The target is a CBS domain-containing protein from Desulfuribacillus.

Target sequence: MLLVSEFRNTPAVTVEPSTSLKECLDIMERERFRHLLVIEAGKLVGIVVRKDIEGALRQPSRYPETPVEWVMSKNLVTVNNDTSLLDALKLMKKYKYSGLPVMDGDQVAGMFTETDVVKAFIAIIERENIS

Starting antibody Fv, with VH and VL each numbered sequentially: VH: EVQLQQSGPELVKPGASVKVSCKASGYTFTYYTIYWVKQSHGKSLEWIGYILASSDIISYNQKFKGKATLTVDKSSSTAFMHLNSLTSEDSAVYYCARMEDKVFLSFAYWGQGTSVTVSS VL: DIVLTQSPASLAVSLGQRATISCKASQSLKFRKKNYLNWYQQKPGQPPKLLIYAGSNRASAIPARFSGSGSGTDFTLNIHPVQEEDAATYYCQQVMQLPLTFGGGTKLEIK

Here is the predicted structure of the unmutated complex.
């Protein structure tokens, strides 16, 4: 049984909708995370990656203090701990996402990222003695 | 406490250049953006541009491209605005400002202003 | 560019009465329940001072006689009761997008 819960190892790093793009980049650089989850009133309302923020700052209308809620993706594709590894991988492929929020009901439990996928694949190859 | 201390008034002739300084204290200069604002006598405020002190990220209001050049000196925590080819239209008070971003986007911190007078 | 139109350009108000200043934006300044409009007070020889942020919130240490209202494109600054020290020019500002823009200003005089 290959579940997201077995292989996810990336904590959810969260910000409020009012958090500036500048601060988001600082958090991502300091913590070495590529994904931020935007939480409003305890609920996931968005996700942003570094490339989205960098792209936004190249636009003439944006500036470093721009709130993240302006540029975040609201098209949320999520999984939970009981989601199969295969289904999570298919979602990442279909939507071309580098990571998925992992939910426990309405609460964010963590992230499942490309880094977790690599670790999961290594672990699976080693368990199965594939050569 | 956050303070922005600007250089003194300038009286210059048409065609000259001027460099206005804005020395920051009371916070980590490289973590914040410095904004520049023009106010002609008896007129409203115009945003000139900003510079993020930690990087090469600079943005200009299109109206001031070619007129203003923004730089920083990180070692002295000082931002500079260079105005070239001055005309009477450039006579104004120039402010540096920093946003308050933890509560809401606003110019909460202002320098005292630098008067630039262009006269023959 | 977002244009902010203030009215009136000037007004004279008797001590203790109400001053009402309008700011109209060329496009909505509302995003996700927040209004990206600020108000500043400026006295001669001084930089602007933040009064109201996000349409209606008083900045630190600003007296309760200053209030902001409105949403979207129409915003109002009210000063009641007007005091001697309120003689100043008042500016609205949008922080929705670059270029950041200010209203033309409203000069308040005390009769």
């Amino acid at each position: 049984m290959l579940l997201v819960s077995e292989f996810r190892n990336t904590p959810a790093v969260t910000v409020e909708p009012s958090t500036s793009l500048k601060e988001c980049l600082d958090i991502m650089e300091r913590e070495r995370f590529r994904h931020l989850l935007v939480i409003e009133a305890g609920k996931l309302v968005g996700i942003v990656v570094r490339k989205d923020i960098e792209g936004a700052l190249r636009q003439p209308s944006r500036y470093p203090e721009t709130p993240v809620e302006w540029v975040m993706s609201k098209n949320l594709v999520t999984v939970n701990n009981d989601t199969s590894l295969l289904d999570a991988l298919k979602l990442m492929k279909k939507y071309k996402y580098s990571g998925l929020p992992v939910m426990d009901g309405d609460q964010v439990a963590g992230m499942f990222t490309e880094t977790d996928v690599v670790k999961a694949f290594i672990a699976i190859i080693e368990r199965e003695n594939i050569s | 406490e956050v303070q922005l201390q600007q250089s003194g008034p300038e009286l210059v002739k048409p065609g000259a250049s001027v460099k206005v300084s804005c020395k920051a204290s009371g916070y980590t200069f490289t973590y914040y953006t410095i904004y520049w604002v023009k106010q002609s006598h008896g007129k409203s405020l115009e945003w000139i541009g900003y510079i993020l002190a930690s990087s090469d990220i600079i943005s200009y209001n299109q109206k001031f491209k070619g007129k203003a050049t923004l730089t920083v000196d990180k070692s002295s925590s000082t931002a500079f605005m260079h105005l070239n080819s001055l005309t009477s239209e450039d006579s104004a008070v120039y402010y540096c400002a920093r946003m308050e971003d933890k509560v809401f986007l606003s110019f909460a911190y202002w320098g005292q202003g630098t008067s630039v007078t262009v006269s023959s | 560019d977002i244009v902010l139109t203030q009215s009136p350009a000037s007004l004279a108000v008797s001590l203790g009465q109400r001053a009402t200043i309008s700011c109209k934006a060329s496009q909505s300044l509302k995003f996700r329940k927040k209004n990206y409009l600020n108000w500043y007070q400026q006295k001669p020889g001084q930089p602007p001072k933040l009064l109201i942020y996000a349409g209606s919130n008083r900045a630190s240490a600003i007296p309760a006689r200053f209030s902001g209202s409105g949403s979207g494109t129409d915003f109002t600054l009210n000063i009641h009761p007007v005091q001697e020290e309120d003689a100043a020019t008042y500016y609205c500002q949008q922080v929705m997008q670059l270029p950041l823009t200010f209203g033309g200003g409203t000069k308040l005089e005390i009769k």

All structures and binding changes described here are computational predictions, not experimental observations.

The first mutant combines VH p.Tyr31Gly and p.Leu52Ile with VL p.Arg32Glu and p.Tyr36Phe. In the template, the best design so far, VH Tyr31 grazes target Lys22 and VH Leu52 packs against it. VL Arg32 forms salt bridges with target Glu40 and Glu69, while VL Tyr36 hydrogen-bonds to target Glu69 and Trp70. If these substitutions are engineered in, the target is predicted to find the antibody a far looser partner. No reliable pose emerges. Placing a glutamate beside acidic residues and removing a bonding hydroxyl are plausible causes, but neither is tested alone.

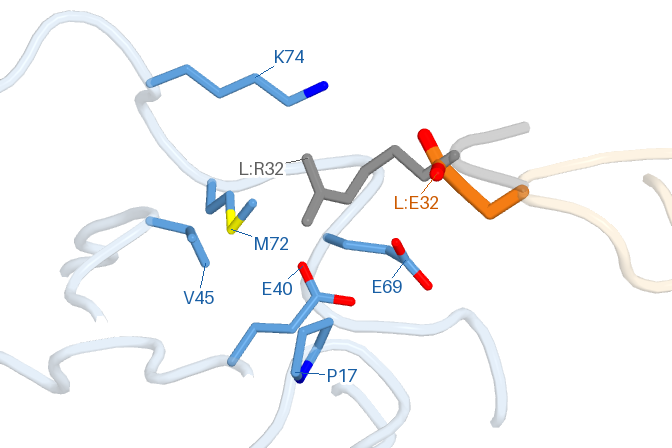
VL p.Arg32Glu near target Glu40, Glu69 and Lys74, with the old side chain gray, the new one orange and target residues blue. In every panel, a dashed line is a polar contact in that particular model; the text goes by what most predictions agree on, which may be fewer bonds.

VH p.Asp101Ser alters a CDR-H3 residue that only brushes target Glu65. In its presence, predicted binding appears diminished, and the template stays. The model cannot place this mutant with confidence, and so faint a contact does not explain the loss. The aspartate may help shape its own loop.

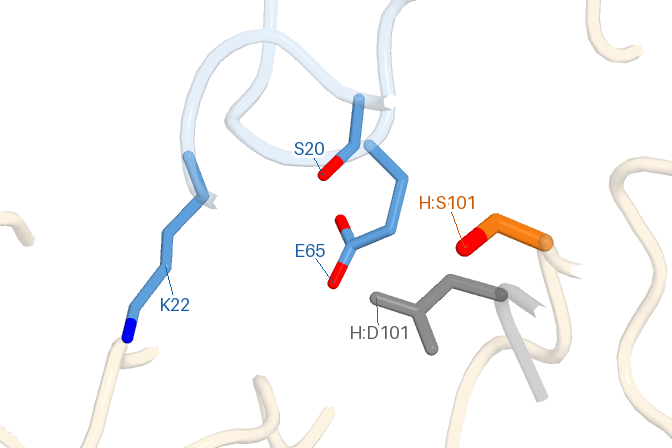
VH p.Asp101Ser with target Ser20, Lys22 and Glu65.

VH p.Ile57Leu changes a CDR-H2 residue with no lasting target contact. The model's guess is that it strengthens binding, and this mutant becomes the template. The new leucine lightly touches the target's own Leu57 and Pro64, while VL Tyr36 loses its hydrogen bond to target Glu69. Leucine's branching may suit this nonpolar spot better, though such light contacts are a thin explanation.

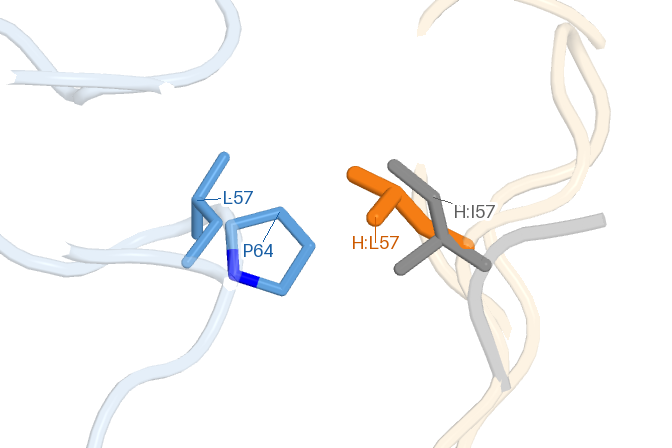
VH p.Ile57Leu with target Leu57 and Pro64.

Next, VH p.Asp101His accompanies VL p.Phe31Ile, p.Lys34Asp and p.Gln97Tyr. VL Phe31 packs against target Glu69 and Trp70, and VL Lys34 pairs with that glutamate. VH Asp101 skims target Ser20 and Glu65, as VL Gln97 does target Ser61. With these substitutions built in, the target is expected to find a much looser partner, and the template is retained. The pose is uncertain. Charge reversal beside target Glu69 is one suspect, but so is losing VH Asp101, which is costly even alone.

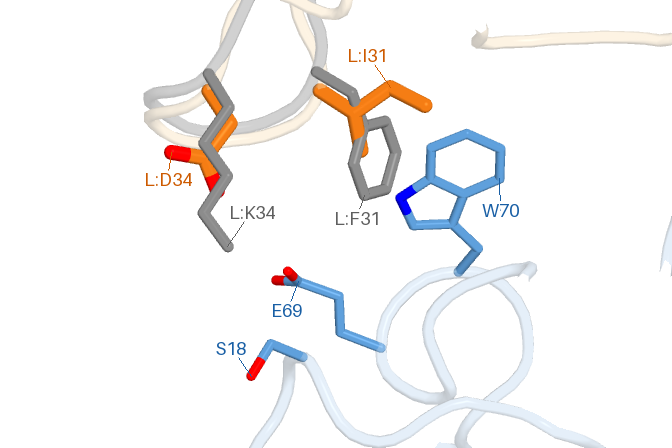
VL p.Phe31Ile and p.Lys34Asp with target Ser18, Glu69 and Trp70.

VH p.Tyr35Asp replaces a CDR-H1 tyrosine that packs against target Glu65 and hydrogen-bonds to it. With aspartate present, computed binding appears greatly diminished, so the template stands. The new residue contacts target Tyr63 instead, and the interface rearranges: VL Val95 loses its backbone hydrogen bond to Tyr63, and VH Leu52 leaves target Lys22. A short, negative side chain is probably a poor partner for a glutamate that previously had a hydroxyl to bond with.

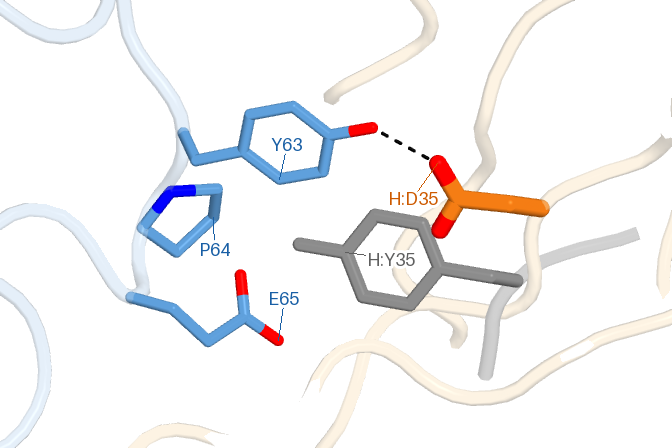
VH p.Tyr35Asp with target Tyr63, Pro64 and Glu65.

VH p.Ser55Tyr changes a CDR-H2 serine that has no consistent contact with the target. The prediction is that it strengthens binding, making this mutant the template. The tyrosine packs against target Leu25 and hydrogen-bonds to the Asp26 side chain and the backbone of both residues. The gain probably comes from reaching a helix surface that serine leaves uncovered.

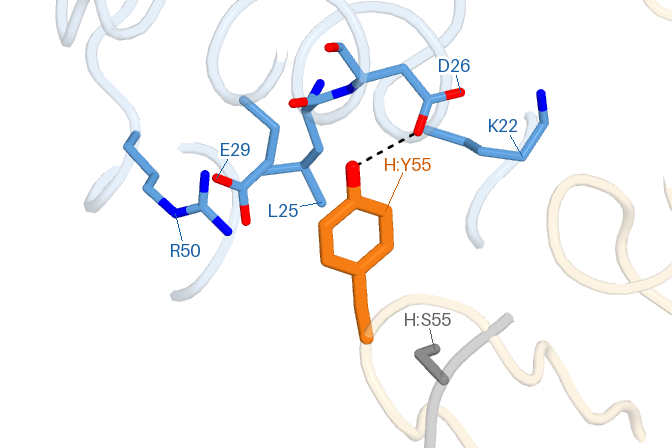
VH p.Ser55Tyr with target Lys22, Leu25, Asp26, Glu29 and Arg50.

VH p.Glu100Asp shortens a CDR-H3 side chain that does not steadily engage the target. If it is introduced, the target is predicted to find an essentially unchanged partner, and the template is kept. Aspartate makes no stable contact either, so preserving the charge while trimming the length seems to matter little.

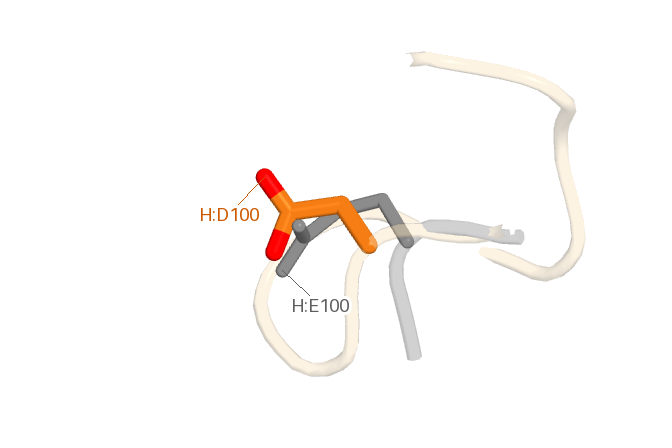
VH p.Glu100Asp, with no target residue close enough to draw.

VL p.Leu98Ile concerns a CDR-L3 residue that lies along target Ser61, Arg62 and Tyr63, with a backbone-to-backbone hydrogen bond to Ser61. In its presence, modelled binding appears about the same, and the template remains. Isoleucine keeps these contacts and adds target Pro60, while VL Gln97 settles against Ser61. Either aliphatic isomer apparently fits this loop, and extra contacts need not bring a gain.

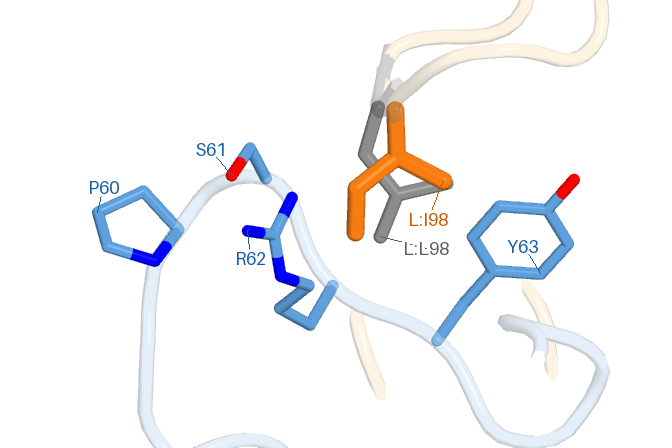
VL p.Leu98Ile with target Pro60, Ser61, Arg62 and Tyr63.

Another mutant joins VH p.Tyr55Gly, p.Leu57Ile and p.Glu100Asp with VL p.Lys34Arg. VH Tyr55 engages target Leu25 and Asp26, VH Leu57 grazes target Leu57 and Pro64, VH Glu100 has no steady partner, and VL Lys34 pairs with target Glu69. The model's guess is that the combination greatly weakens binding, so it is set aside. Glycine loses the helix contacts, isoleucine only brushes target Leu57, aspartate stays unengaged, and arginine keeps the salt bridge. Undoing both earlier CDR-H2 gains is the likeliest cause.

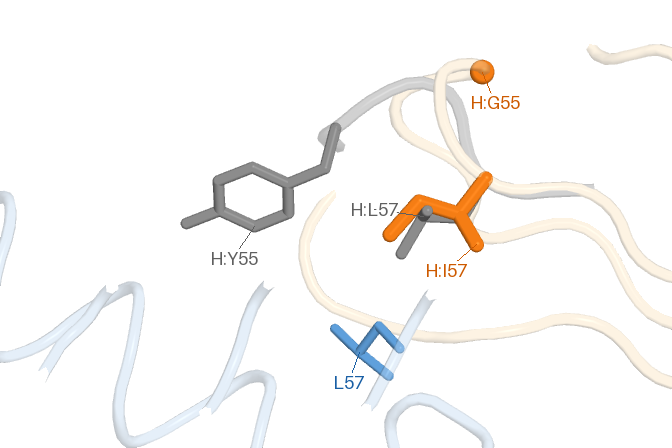
VH p.Tyr55Gly and p.Leu57Ile near target Leu57, with the old binder laid onto the new pose.

Now consider VH p.Tyr32Trp and p.Leu52Tyr with VL p.Arg32Lys and p.Leu98Phe. VH Tyr32 skims target Lys22, and VH Leu52 packs against Lys22 and Pro64. VL Arg32 bridges target Glu40 and Glu69, and VL Leu98 lines the Ser61 to Tyr63 stretch. If these are engineered in, the target is expected to find a looser partner, and the template holds. Tryptophan still only skims Lys22, and tyrosine trades Pro64 for a hydrogen bond to target Asp26. Lysine misses Glu40, phenylalanine retains only Ser61, and the unchanged VL Lys34 loses its salt bridge to Glu69. These losses may outweigh the gains, though no single substitution can be blamed.

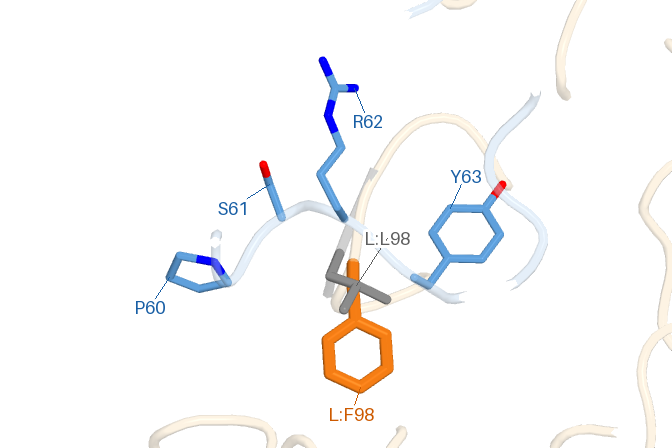
VL p.Leu98Phe with target Pro60, Ser61, Arg62 and Tyr63.

VH p.Tyr32Asp revisits the CDR-H1 tyrosine that skims target Lys22. In its presence, predicted binding appears essentially unaffected, leaving the template in place. The aspartate forms a salt bridge with Lys22, and VH Asp101 gains a hydrogen bond to target Ser20 and packing against Glu65. The cost of stripping water from charged groups may cancel what they gain by pairing.

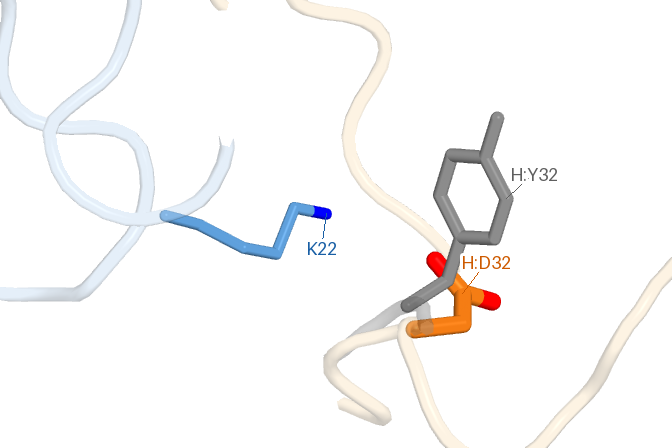
VH p.Tyr32Asp with target Lys22.

VL p.Phe31His swaps the CDR-L1 ring that rests on target Glu69 and Trp70. The computed guess is that it leaves binding about unchanged, and it is not adopted. Histidine packs against the same residues, suggesting that a smaller, more polar ring serves equally well.

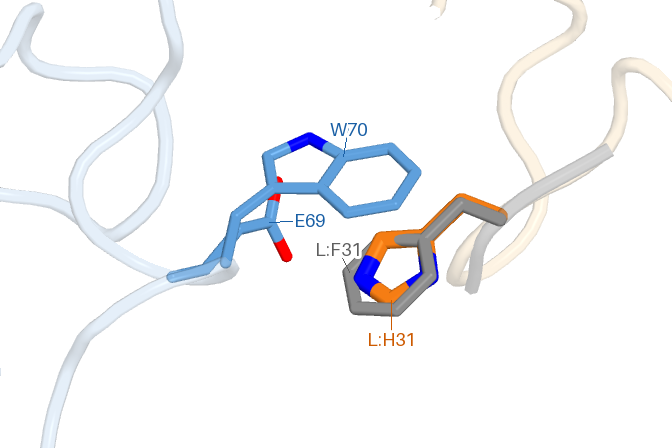
VL p.Phe31His with target Glu69 and Trp70.

VH p.Tyr55Leu replaces the tyrosine that packs against target Leu25 and hydrogen-bonds to Asp26 and the nearby backbone. If leucine is engineered here, the target is predicted to find a roughly unchanged partner, so the template keeps tyrosine. Leucine gives up the hydrogen bonds but packs against target Lys22 and Leu25. Set beside serine and glycine, this suggests that covering the helix matters more than the hydroxyl does.

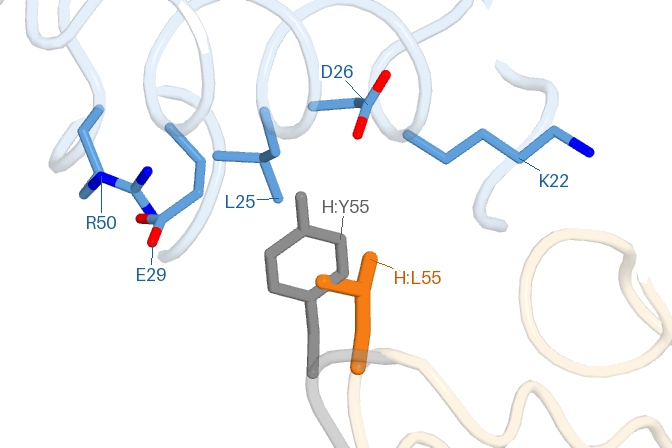
VH p.Tyr55Leu with target Lys22, Leu25, Asp26, Glu29 and Arg50.

VH p.Met99Arg alters a CDR-H3 methionine packed against target Tyr63 and Glu65. In its presence, modelled binding appears sharply diminished, and the template stays. Arginine forms a salt bridge with Glu65 but no longer packs against Tyr63. Elsewhere, VH Leu105 leaves target Pro67, and target Glu69 loses both its salt bridge with VL Lys34 and its packing with VL Arg32. A bulky charged group probably disrupts a close fit that neutral, flexible methionine allows.

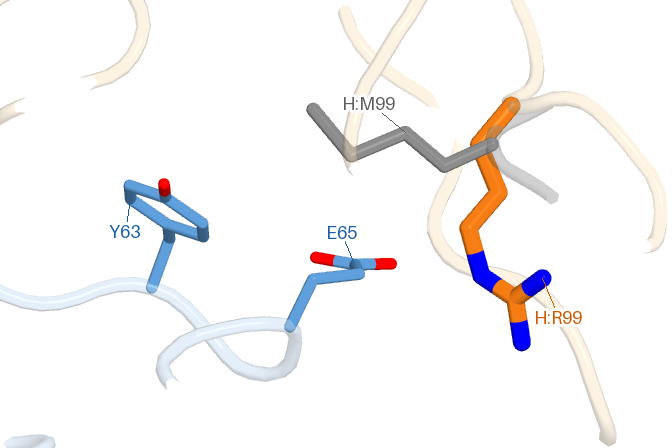
VH p.Met99Arg with target Tyr63 and Glu65.

VH p.Tyr31Thr is combined with VL p.Lys34Arg, p.Gln97Glu and p.Leu100Phe. In this template, the VH Tyr31 backbone hydrogen-bonds to target Lys22, VL Lys34 pairs with target Glu69, VL Gln97 brushes target Ser61, and VL Leu100 packs against target Tyr63. The prediction is that the set strengthens binding, and it becomes the template. Each new residue keeps its predecessor's contact, and the glutamate also grazes target Arg62. VL Lys33 gains a salt bridge with target Glu40, and the VL Met96 backbone gains a hydrogen bond to Arg62. Aromatic packing on Tyr63 and better charge matching may both help, but the credit cannot be divided.

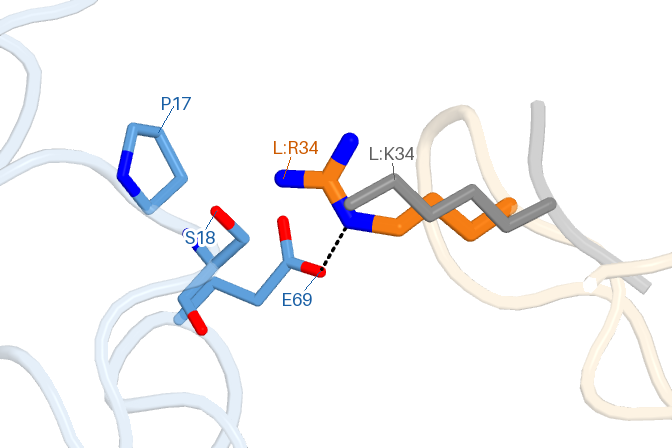
VL p.Lys34Arg with target Pro17, Ser18 and Glu69.

This mutant is the best overall, with a confidently modelled interface and far stronger predicted binding than the start. It carries VH p.Tyr31Thr, p.Ser55Tyr and p.Ile57Leu, and VL p.Lys34Arg, p.Gln97Glu and p.Leu100Phe.

Its sequence: VH: EVQLQQSGPELVKPGASVKVSCKASGYTFTTYTIYWVKQSHGKSLEWIGYILASYDLISYNQKFKGKATLTVDKSSSTAFMHLNSLTSEDSAVYYCARMEDKVFLSFAYWGQGTSVTVSS VL: DIVLTQSPASLAVSLGQRATISCKASQSLKFRKRNYLNWYQQKPGQPPKLLIYAGSNRASAIPARFSGSGSGTDFTLNIHPVQEEDAATYYCQQVMELPFTFGGGTKLEIK

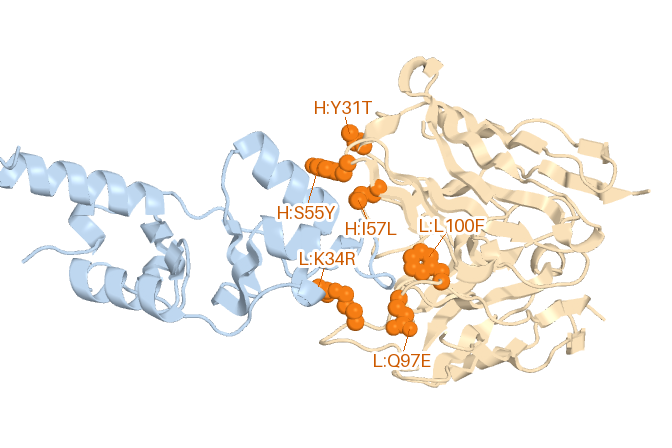
The whole final complex, with the target pale blue, the binder pale orange and side chains that differ from the start as orange spheres.

The predictions favor a binder that surrounds the target's Ser61 to Pro67 loop with mostly uncharged side chains. Target Glu65 takes hydrogen bonds from VH Thr33 and Tyr35. Target Tyr63 takes nonpolar packing from VH Tyr50, Met99 and Leu105 and from VL Phe100, with leucine or isoleucine at VL 98. Beside this loop, target Glu40 and Glu69 are matched by the basic residues at VL 32 to 34, and target Trp70 by VL Tyr36 and a ring at VL 31. On the VH side, the models favor tyrosine or leucine at 55 to cover target Leu25, leucine over isoleucine at 57, and keeping Asp101.

They disfavor aspartate at VH 35, arginine at VH 99 and a very small residue at VH 55. Acidic residues facing target Glu69 and phenylalanine at VL 98 also look risky, though that evidence comes only from combined mutants. A new salt bridge is not enough by itself to improve predicted binding, least of all when it disturbs the packing around it.